Scientist: How does a binder grip a sheet where exposed hydrophobic side chains lie among positive charges and polar backbone groups? That is the problem posed by this DUF493 domain-containing protein from Bacteroidota.

The target sequence is MEPSQFRDLLNENNAWPSVYMFKFICPSDASTIAEVKGLFQGEISDLVMRDSSNGNYVSITIKTRVHDAGEVITYYEKASHIKGLMAL

The starting 68-residue minibinder is KKITFRTLAKALGIPPENAEKFIDKLSSNGSPDFREFVIEEFEEFFKFNGIDEETVRDFMDFLKEKFQ

In silico complex, binder last:
Amino acid sequence: MEPSQFRDLLNENNAWPSVYMFKFICPSDASTIAEVKGLFQGEISDLVMRDSSNGNYVSITIKTRVHDAGEVITYYEKASHIKGLMAL
Amino acid sequence: KKITFRTLAKALGIPPENAEKFIDKLSSNGSPDFREFVIEEFEEFFKFNGIDEETVRDFMDFLKEKFQ
């Protein structure tokens, strides 16, 4: 999806500023989890982690206040550089 | 009416590229642990964003059909 199309979709579905939920899935790896947390630099309103039943994967759910769609897009762009990380 | 993953992703505010990467990963990774985990996380994500239960059910059915 083109960034401008995703920006329009975000604006249609959200009223800014608002709390946005990010959800990531990755192999259970401490350094990857730390990289994800580092993207948000203390802006986190809520953080929940869940392990898969066999412990091979972890989900990281981060709710943070964002001021506009561009901020959401920036978080996704930064997350895209983390190896092994899947973002919803 | 046939609902595609891309149409659902647009309706739900999910980046279609991310949704497509998940589908590709689910298709290439046959682990039941991974598949169940991803499906559960998608369901929670949709419910938080206020997506109606019928749309969520249709999407979950689509994922199950894709990954039998």
């Amino acid at each position: 999806m083109e960034p401008s199309q995703f920006r329009d979709l975000l604006n249609e579905n959200n009223a800014w500023p608002s709390v946005y939920m990010f959800k990531f899935i990755c192999p259970s790896d401490a350094s990857t989890i730390a990289e994800v947390k580092g993207l948000f630099q203390g802006e986190i309103s809520d953080l929940v982690m869940r392990d898969s039943s066999n412990g091979n994967y972890v989900s990281i759910t981060i709710k943070t206040r964002v001021h506009d769609a561009g901020e959401v897009i920036t978080y996704y762009e930064k997350a895209s550089h983390i190896k092994g990380l899947m973002a919803l | 009416k046939k609902i595609t993953f891309r149409t659902l992703a647009k309706a739900l505010g999910i980046p279609p590229e991310n949704a497509e990467k998940f589908i590709d990963k689910l298709s290439s990774n046959g682990s039941p642990d991974f598949r169940e985990f991803v499906i559960e996380e998608f369901e929670e994500f949709f419910k938080f964003n206020g997506i109606d239960e019928e749309t969520v059910r249709d999407f979950m059915d689509f994922l199950k059909e894709k990954f039998q």

Colleague: It has to cover the greasy patches while giving buried polar groups a partner. All structures and binding effects here are computed, not measured.

Scientist: What does Phe22Val+Glu41Gln+Phe48Tyr do?

Colleague: It is predicted to strengthen binding and becomes the working design. In binder helix 3, Gln41 gives up salt bridges to target Lys23 and Arg50 but hydrogen-bonds to Lys23 and Ser59. Val22, in helix 2, keeps only target Met86, while Tyr48 still covers target Met21 and Lys63. No single mutation can take the credit.

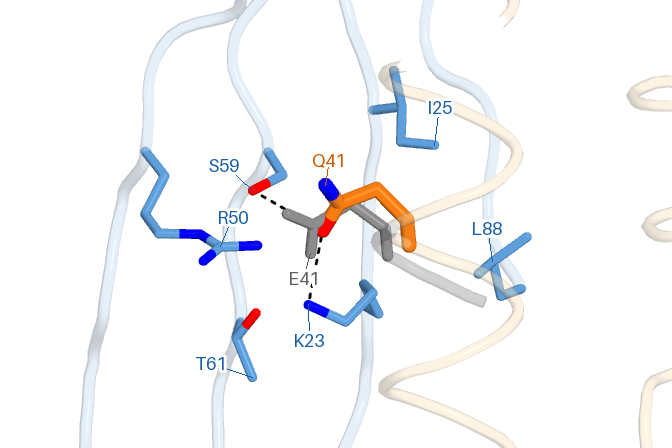
Glu41Gln near target Lys23, Arg50 and Ser59, with the old side chain gray, the new one orange and target residues blue. Here and below, any dashes link polar atoms that lie close in one sampled model; a bond that most other predictions lack is treated as absent in the text.

Scientist: And Ile14Phe+Asn29Gln+Phe37Leu?

Colleague: Predicted affinity is lower. Leu37, in helix 3, misses target Ile25 and Asp51, which the ring reached, and loop residue 29 loses its hydrogen bond to target Tyr57. Either loss could matter. Phe14 still meets target Leu88.

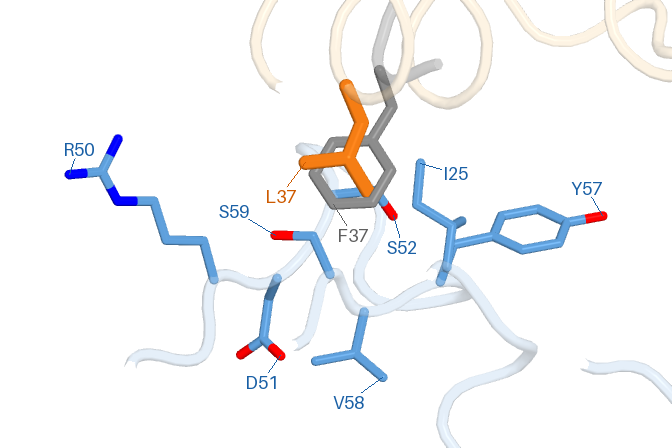
Phe37Leu beside target Ile25, Asp51 and Tyr57.

Scientist: What about Phe45Lys?

Colleague: It is predicted to boost binding greatly, and is carried forward. The helix 3 phenylalanine lay against target Met21 and Leu88, whereas lysine hydrogen-bonds to the backbone of both. Leu88 ends the target chain, so its carboxylate may make this greasy-looking spot welcome a positive charge.

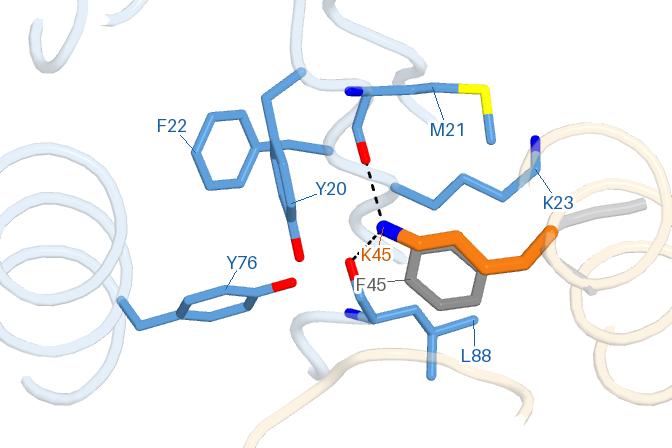
Phe45Lys beside target Met21 and Leu88.

Scientist: How does Phe34Tyr+Lys45Arg fare?

Colleague: It ranks far lower. Arg45 gains hydrogen bonds to target Tyr20 and Tyr76 but loses the one to Leu88, and Tyr34, in helix 3, leaves target Met86. The broad guanidinium may fit poorly, though the added hydroxyl could equally be responsible.

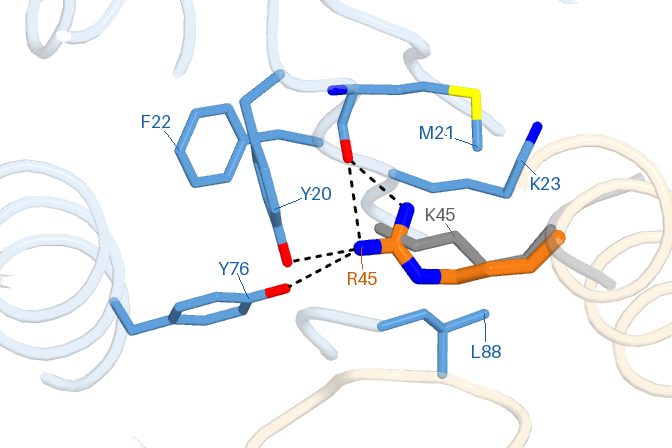
Lys45Arg among target Tyr20, Tyr76 and Leu88.

Scientist: And Pro15Asp+Glu44Lys+Lys45Glu?

Colleague: The modelled interaction gets much weaker. The binder cannot be placed reliably, so its new contacts are unknown. Plausibly, Lys44 repels target Lys23 and Arg50, the former salt-bridge partners, while Glu45 cannot donate lysine's hydrogen bonds.

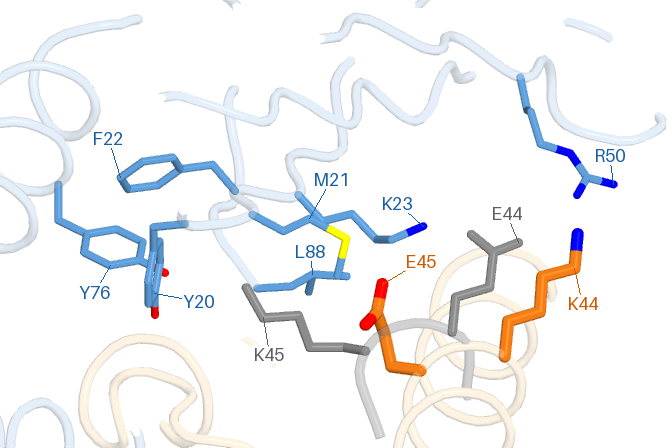
Glu44Lys+Lys45Glu with target Lys23, Arg50 and Leu88.

Scientist: What happens with Lys25Tyr?

Colleague: It is predicted to diminish binding sharply. This helix 2 position keeps touching target Met86 and even adds a hydrogen bond to Tyr57, so the contacts do not explain the drop.

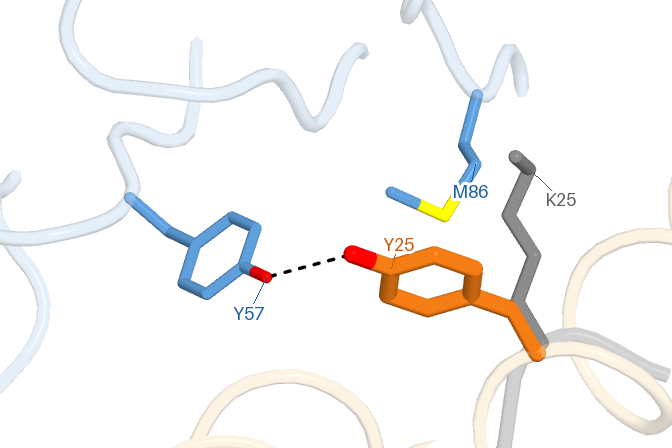
Lys25Tyr beside target Tyr57 and Met86.

Scientist: And Phe37Ile?

Colleague: That mutant ranks lower. Isoleucine no longer reaches target Arg50 or Asp51. Binder Asn29 and Gln41 also lose hydrogen bonds to target Tyr57 and Ser59, and new ones from binder Asp33 to target Asn56 apparently fail to compensate.

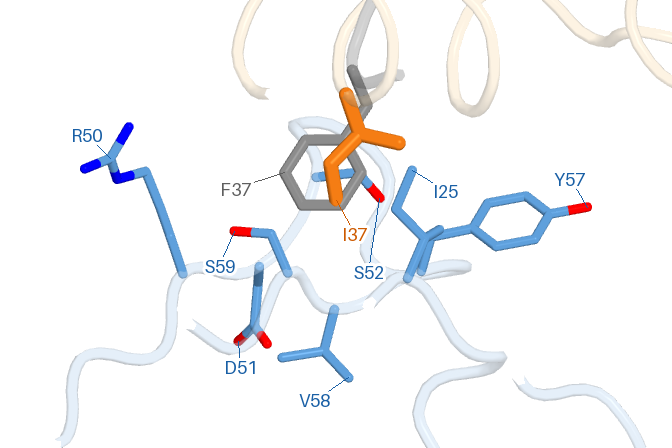
Phe37Ile near target Arg50, Asp51 and Ser59.

Scientist: What does Gly13Asn+Lys25Glu do?

Colleague: Predicted affinity is higher, making this the working design. The binder's loop residue Asn13 keeps glycine's backbone hydrogen bond to target Tyr20 and adds one to the target's own Asn13. Glu25 rests on target Met86 as lysine did. The new bond may help, but neither mutation is isolated.

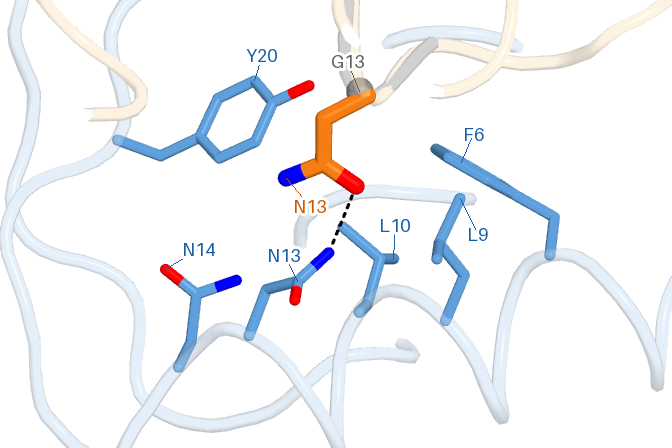
Gly13Asn beside target Asn13 and Tyr20.

Scientist: How about Phe37Ile+Phe42Val?

Colleague: Predicted affinity is about unchanged, so the working design stays. Ile37 loses target Ile25 and Asp51, while Val42, in helix 3, still touches target Leu88. New contacts from binder Asp33 to target Asn56 and Tyr57 may offset the loss.

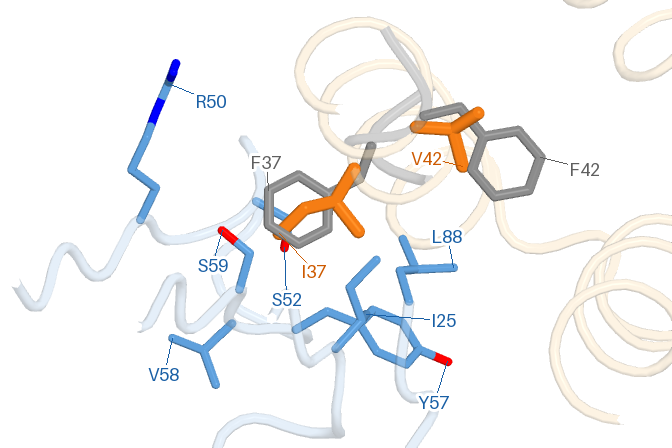
Phe37Ile+Phe42Val with target Ile25, Tyr57 and Leu88.

Scientist: And Phe37Ile alone, on this working design?

Colleague: It is predicted to weaken binding. Isoleucine keeps target Ile25 but loses Asp51, and binder Tyr48 slips off target Lys63. The ring's reach seems useful, although the pairing with Val42 suggests its value depends on context.

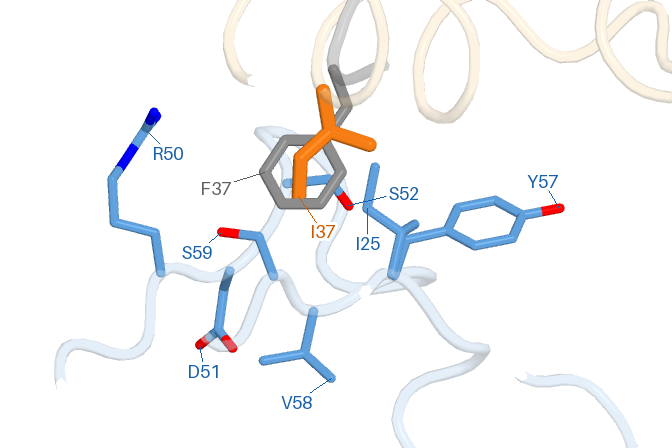
Phe37Ile beside target Ile25 and Asp51.

Scientist: What about Val22Leu+Asp33Gln+Gln41Glu?

Colleague: The modelled interaction gets weaker. Glu41 regains salt bridges to target Lys23 and Arg50, and Leu22 keeps valine's partners. However, Gln33, in helix 3, loses aspartate's hydrogen bonds to target Ser52 and the backbone of Ser53 and Asn54. That loop may prefer a short carboxylate.

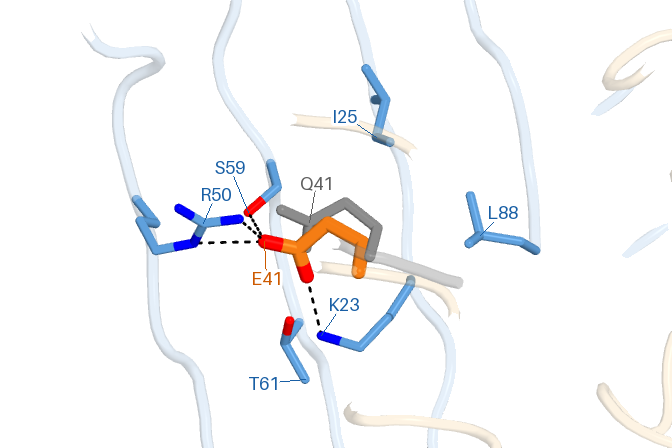
Gln41Glu near target Lys23 and Arg50.

Scientist: And Pro16Leu+Asn29Ser+Gln41Glu?

Colleague: It ranks lower. The same salt bridges form, but Leu16 only grazes target Met1, where proline in helix 2 covered Met1 and Phe6. Ser29 loses the hydrogen bond to target Tyr57, perhaps because it is too short.

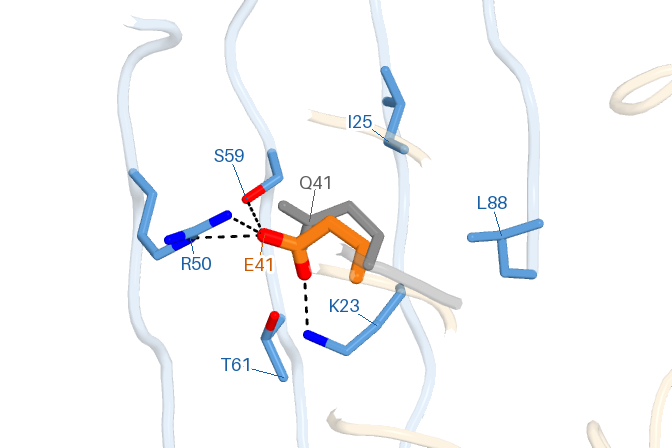
Gln41Glu with target Lys23, Arg50 and Ser59.

Scientist: What does Phe42Val do alone?

Colleague: The ranking is essentially the same, and the mutation is not kept. Valine hardly reaches target Leu88, where the ring rested, while binder Val38 picks up target Met86. This ring appears dispensable.

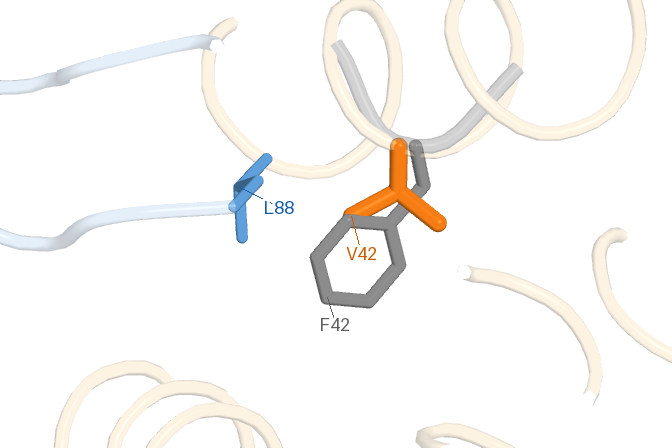
Phe42Val beside target Leu88.

Scientist: And Pro15Ser?

Colleague: It is predicted to diminish binding. This loop proline touches target Phe6 and Tyr76, but serine keeps only Phe6. Binder Ile14 also loses Tyr76, and binder Asn18 its hydrogen bond to the backbone of target Ala87, suggesting that proline's rigidity positions its neighbours.

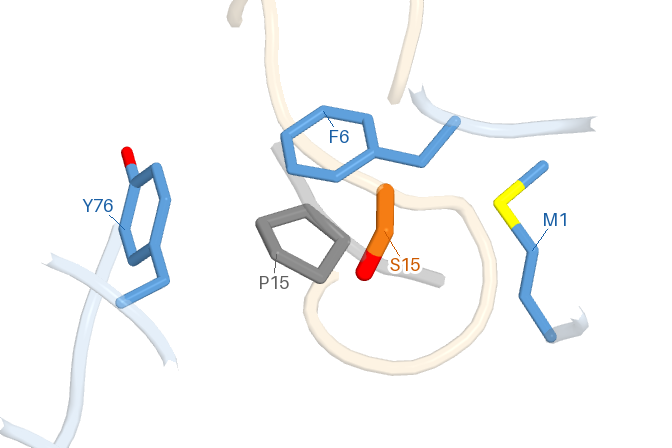
Pro15Ser near target Phe6 and Tyr76.

Scientist: How does Phe37Ile+Gln41Glu fare?

Colleague: Predicted affinity is lower. Glu41 forms a salt bridge to target Lys23, which apparently cannot make up for Ile37 losing target Ile25 and Asp51.

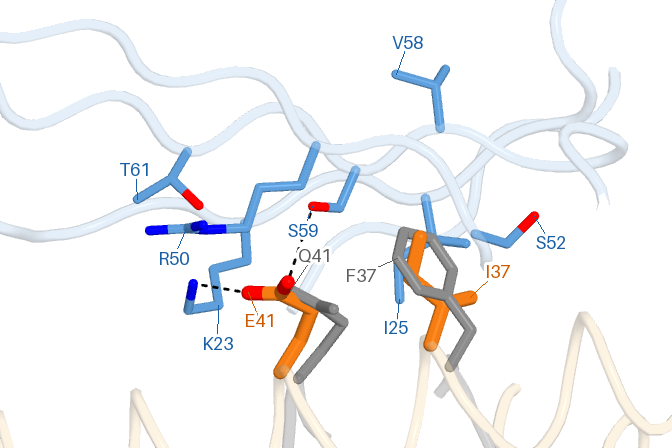
Phe37Ile+Gln41Glu with target Lys23 and Ile25.

Scientist: And Phe37Ile+Gln41Glu+Phe59Val?

Colleague: This mutant also ranks lower than the working design. Glu41 pairs with both target Lys23 and Arg50, but Ile37 suffers the same losses. Binder position 59, in helix 4, has no lasting target contact with either side chain, so any effect there is probably indirect.

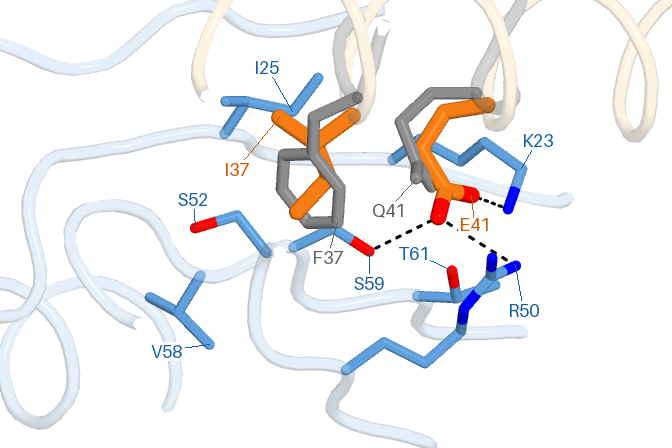
Phe37Ile+Gln41Glu near target Lys23, Ile25 and Arg50.

Scientist: What about Glu17Gln+Val22Pro+Gln41Ala?

Colleague: It is predicted to weaken binding greatly. Ala41 loses the hydrogen bonds to target Lys23 and Ser59 and the contact with Ile25. Pro22 loses target Leu88 and may distort helix 2, since proline lacks a backbone NH. Binder position 17 only brushes target Met1 either way.

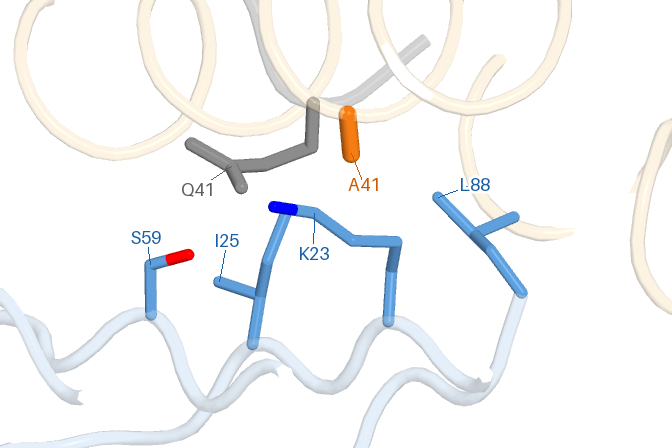
Gln41Ala beside target Lys23, Ile25 and Ser59.

Scientist: And Pro15Ser+Gln41Glu?

Colleague: The modelled interaction gets weaker. As with Pro15Ser alone, the binder loses packing against target Tyr76 and the hydrogen bond to Ala87. Salt bridges from Glu41 to target Lys23 and Arg50 do not appear to rescue it.

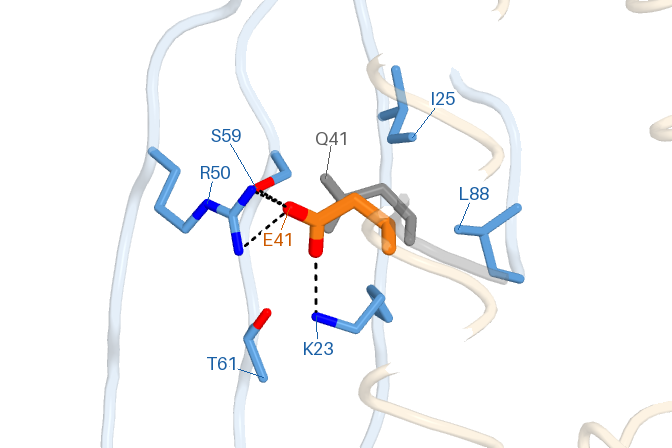
Gln41Glu beside target Lys23 and Arg50.

Scientist: Which design comes out best overall?

Colleague: The one carrying Gly13Asn+Phe22Val+Lys25Glu+Glu41Gln+Phe45Lys+Phe48Tyr. It ranks far higher than the start, and its interface is predicted with confidence.

Its sequence is KKITFRTLAKALNIPPENAEKVIDELSSNGSPDFREFVIEQFEEKFKYNGIDEETVRDFMDFLKEKFQ

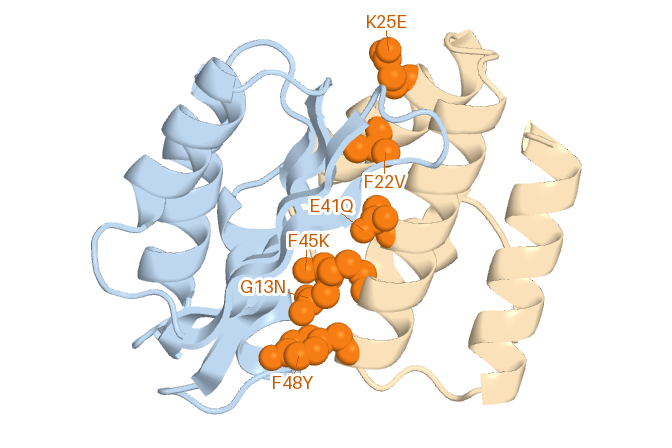
The final complex, with the target pale blue, the binder pale orange and side chains that differ from the start as orange spheres.

Scientist: So what does this target want from a binder?

Colleague: Most clearly, the predictions favor lysine at binder position 45, donating a hydrogen bond to the backbone of target Met21 beside Leu88. Single mutations also support a rigid Pro15 against target Phe6 and Tyr76, and a broad Phe37 ring across the sheet, whereas position 42 tolerates a smaller side chain.

On evidence from combined mutations, they favor binder amides at 13, 29 and 41, bonding to target Asn13, Tyr57 and Ser59 respectively, and Asp33 at the target's Ser52 loop. Restoring salt bridges at 41 shows no predicted benefit. They argue against tyrosine at binder position 25 and, less directly, against proline at 22, arginine at 45, alanine at 41 and reversed charges at 44 and 45.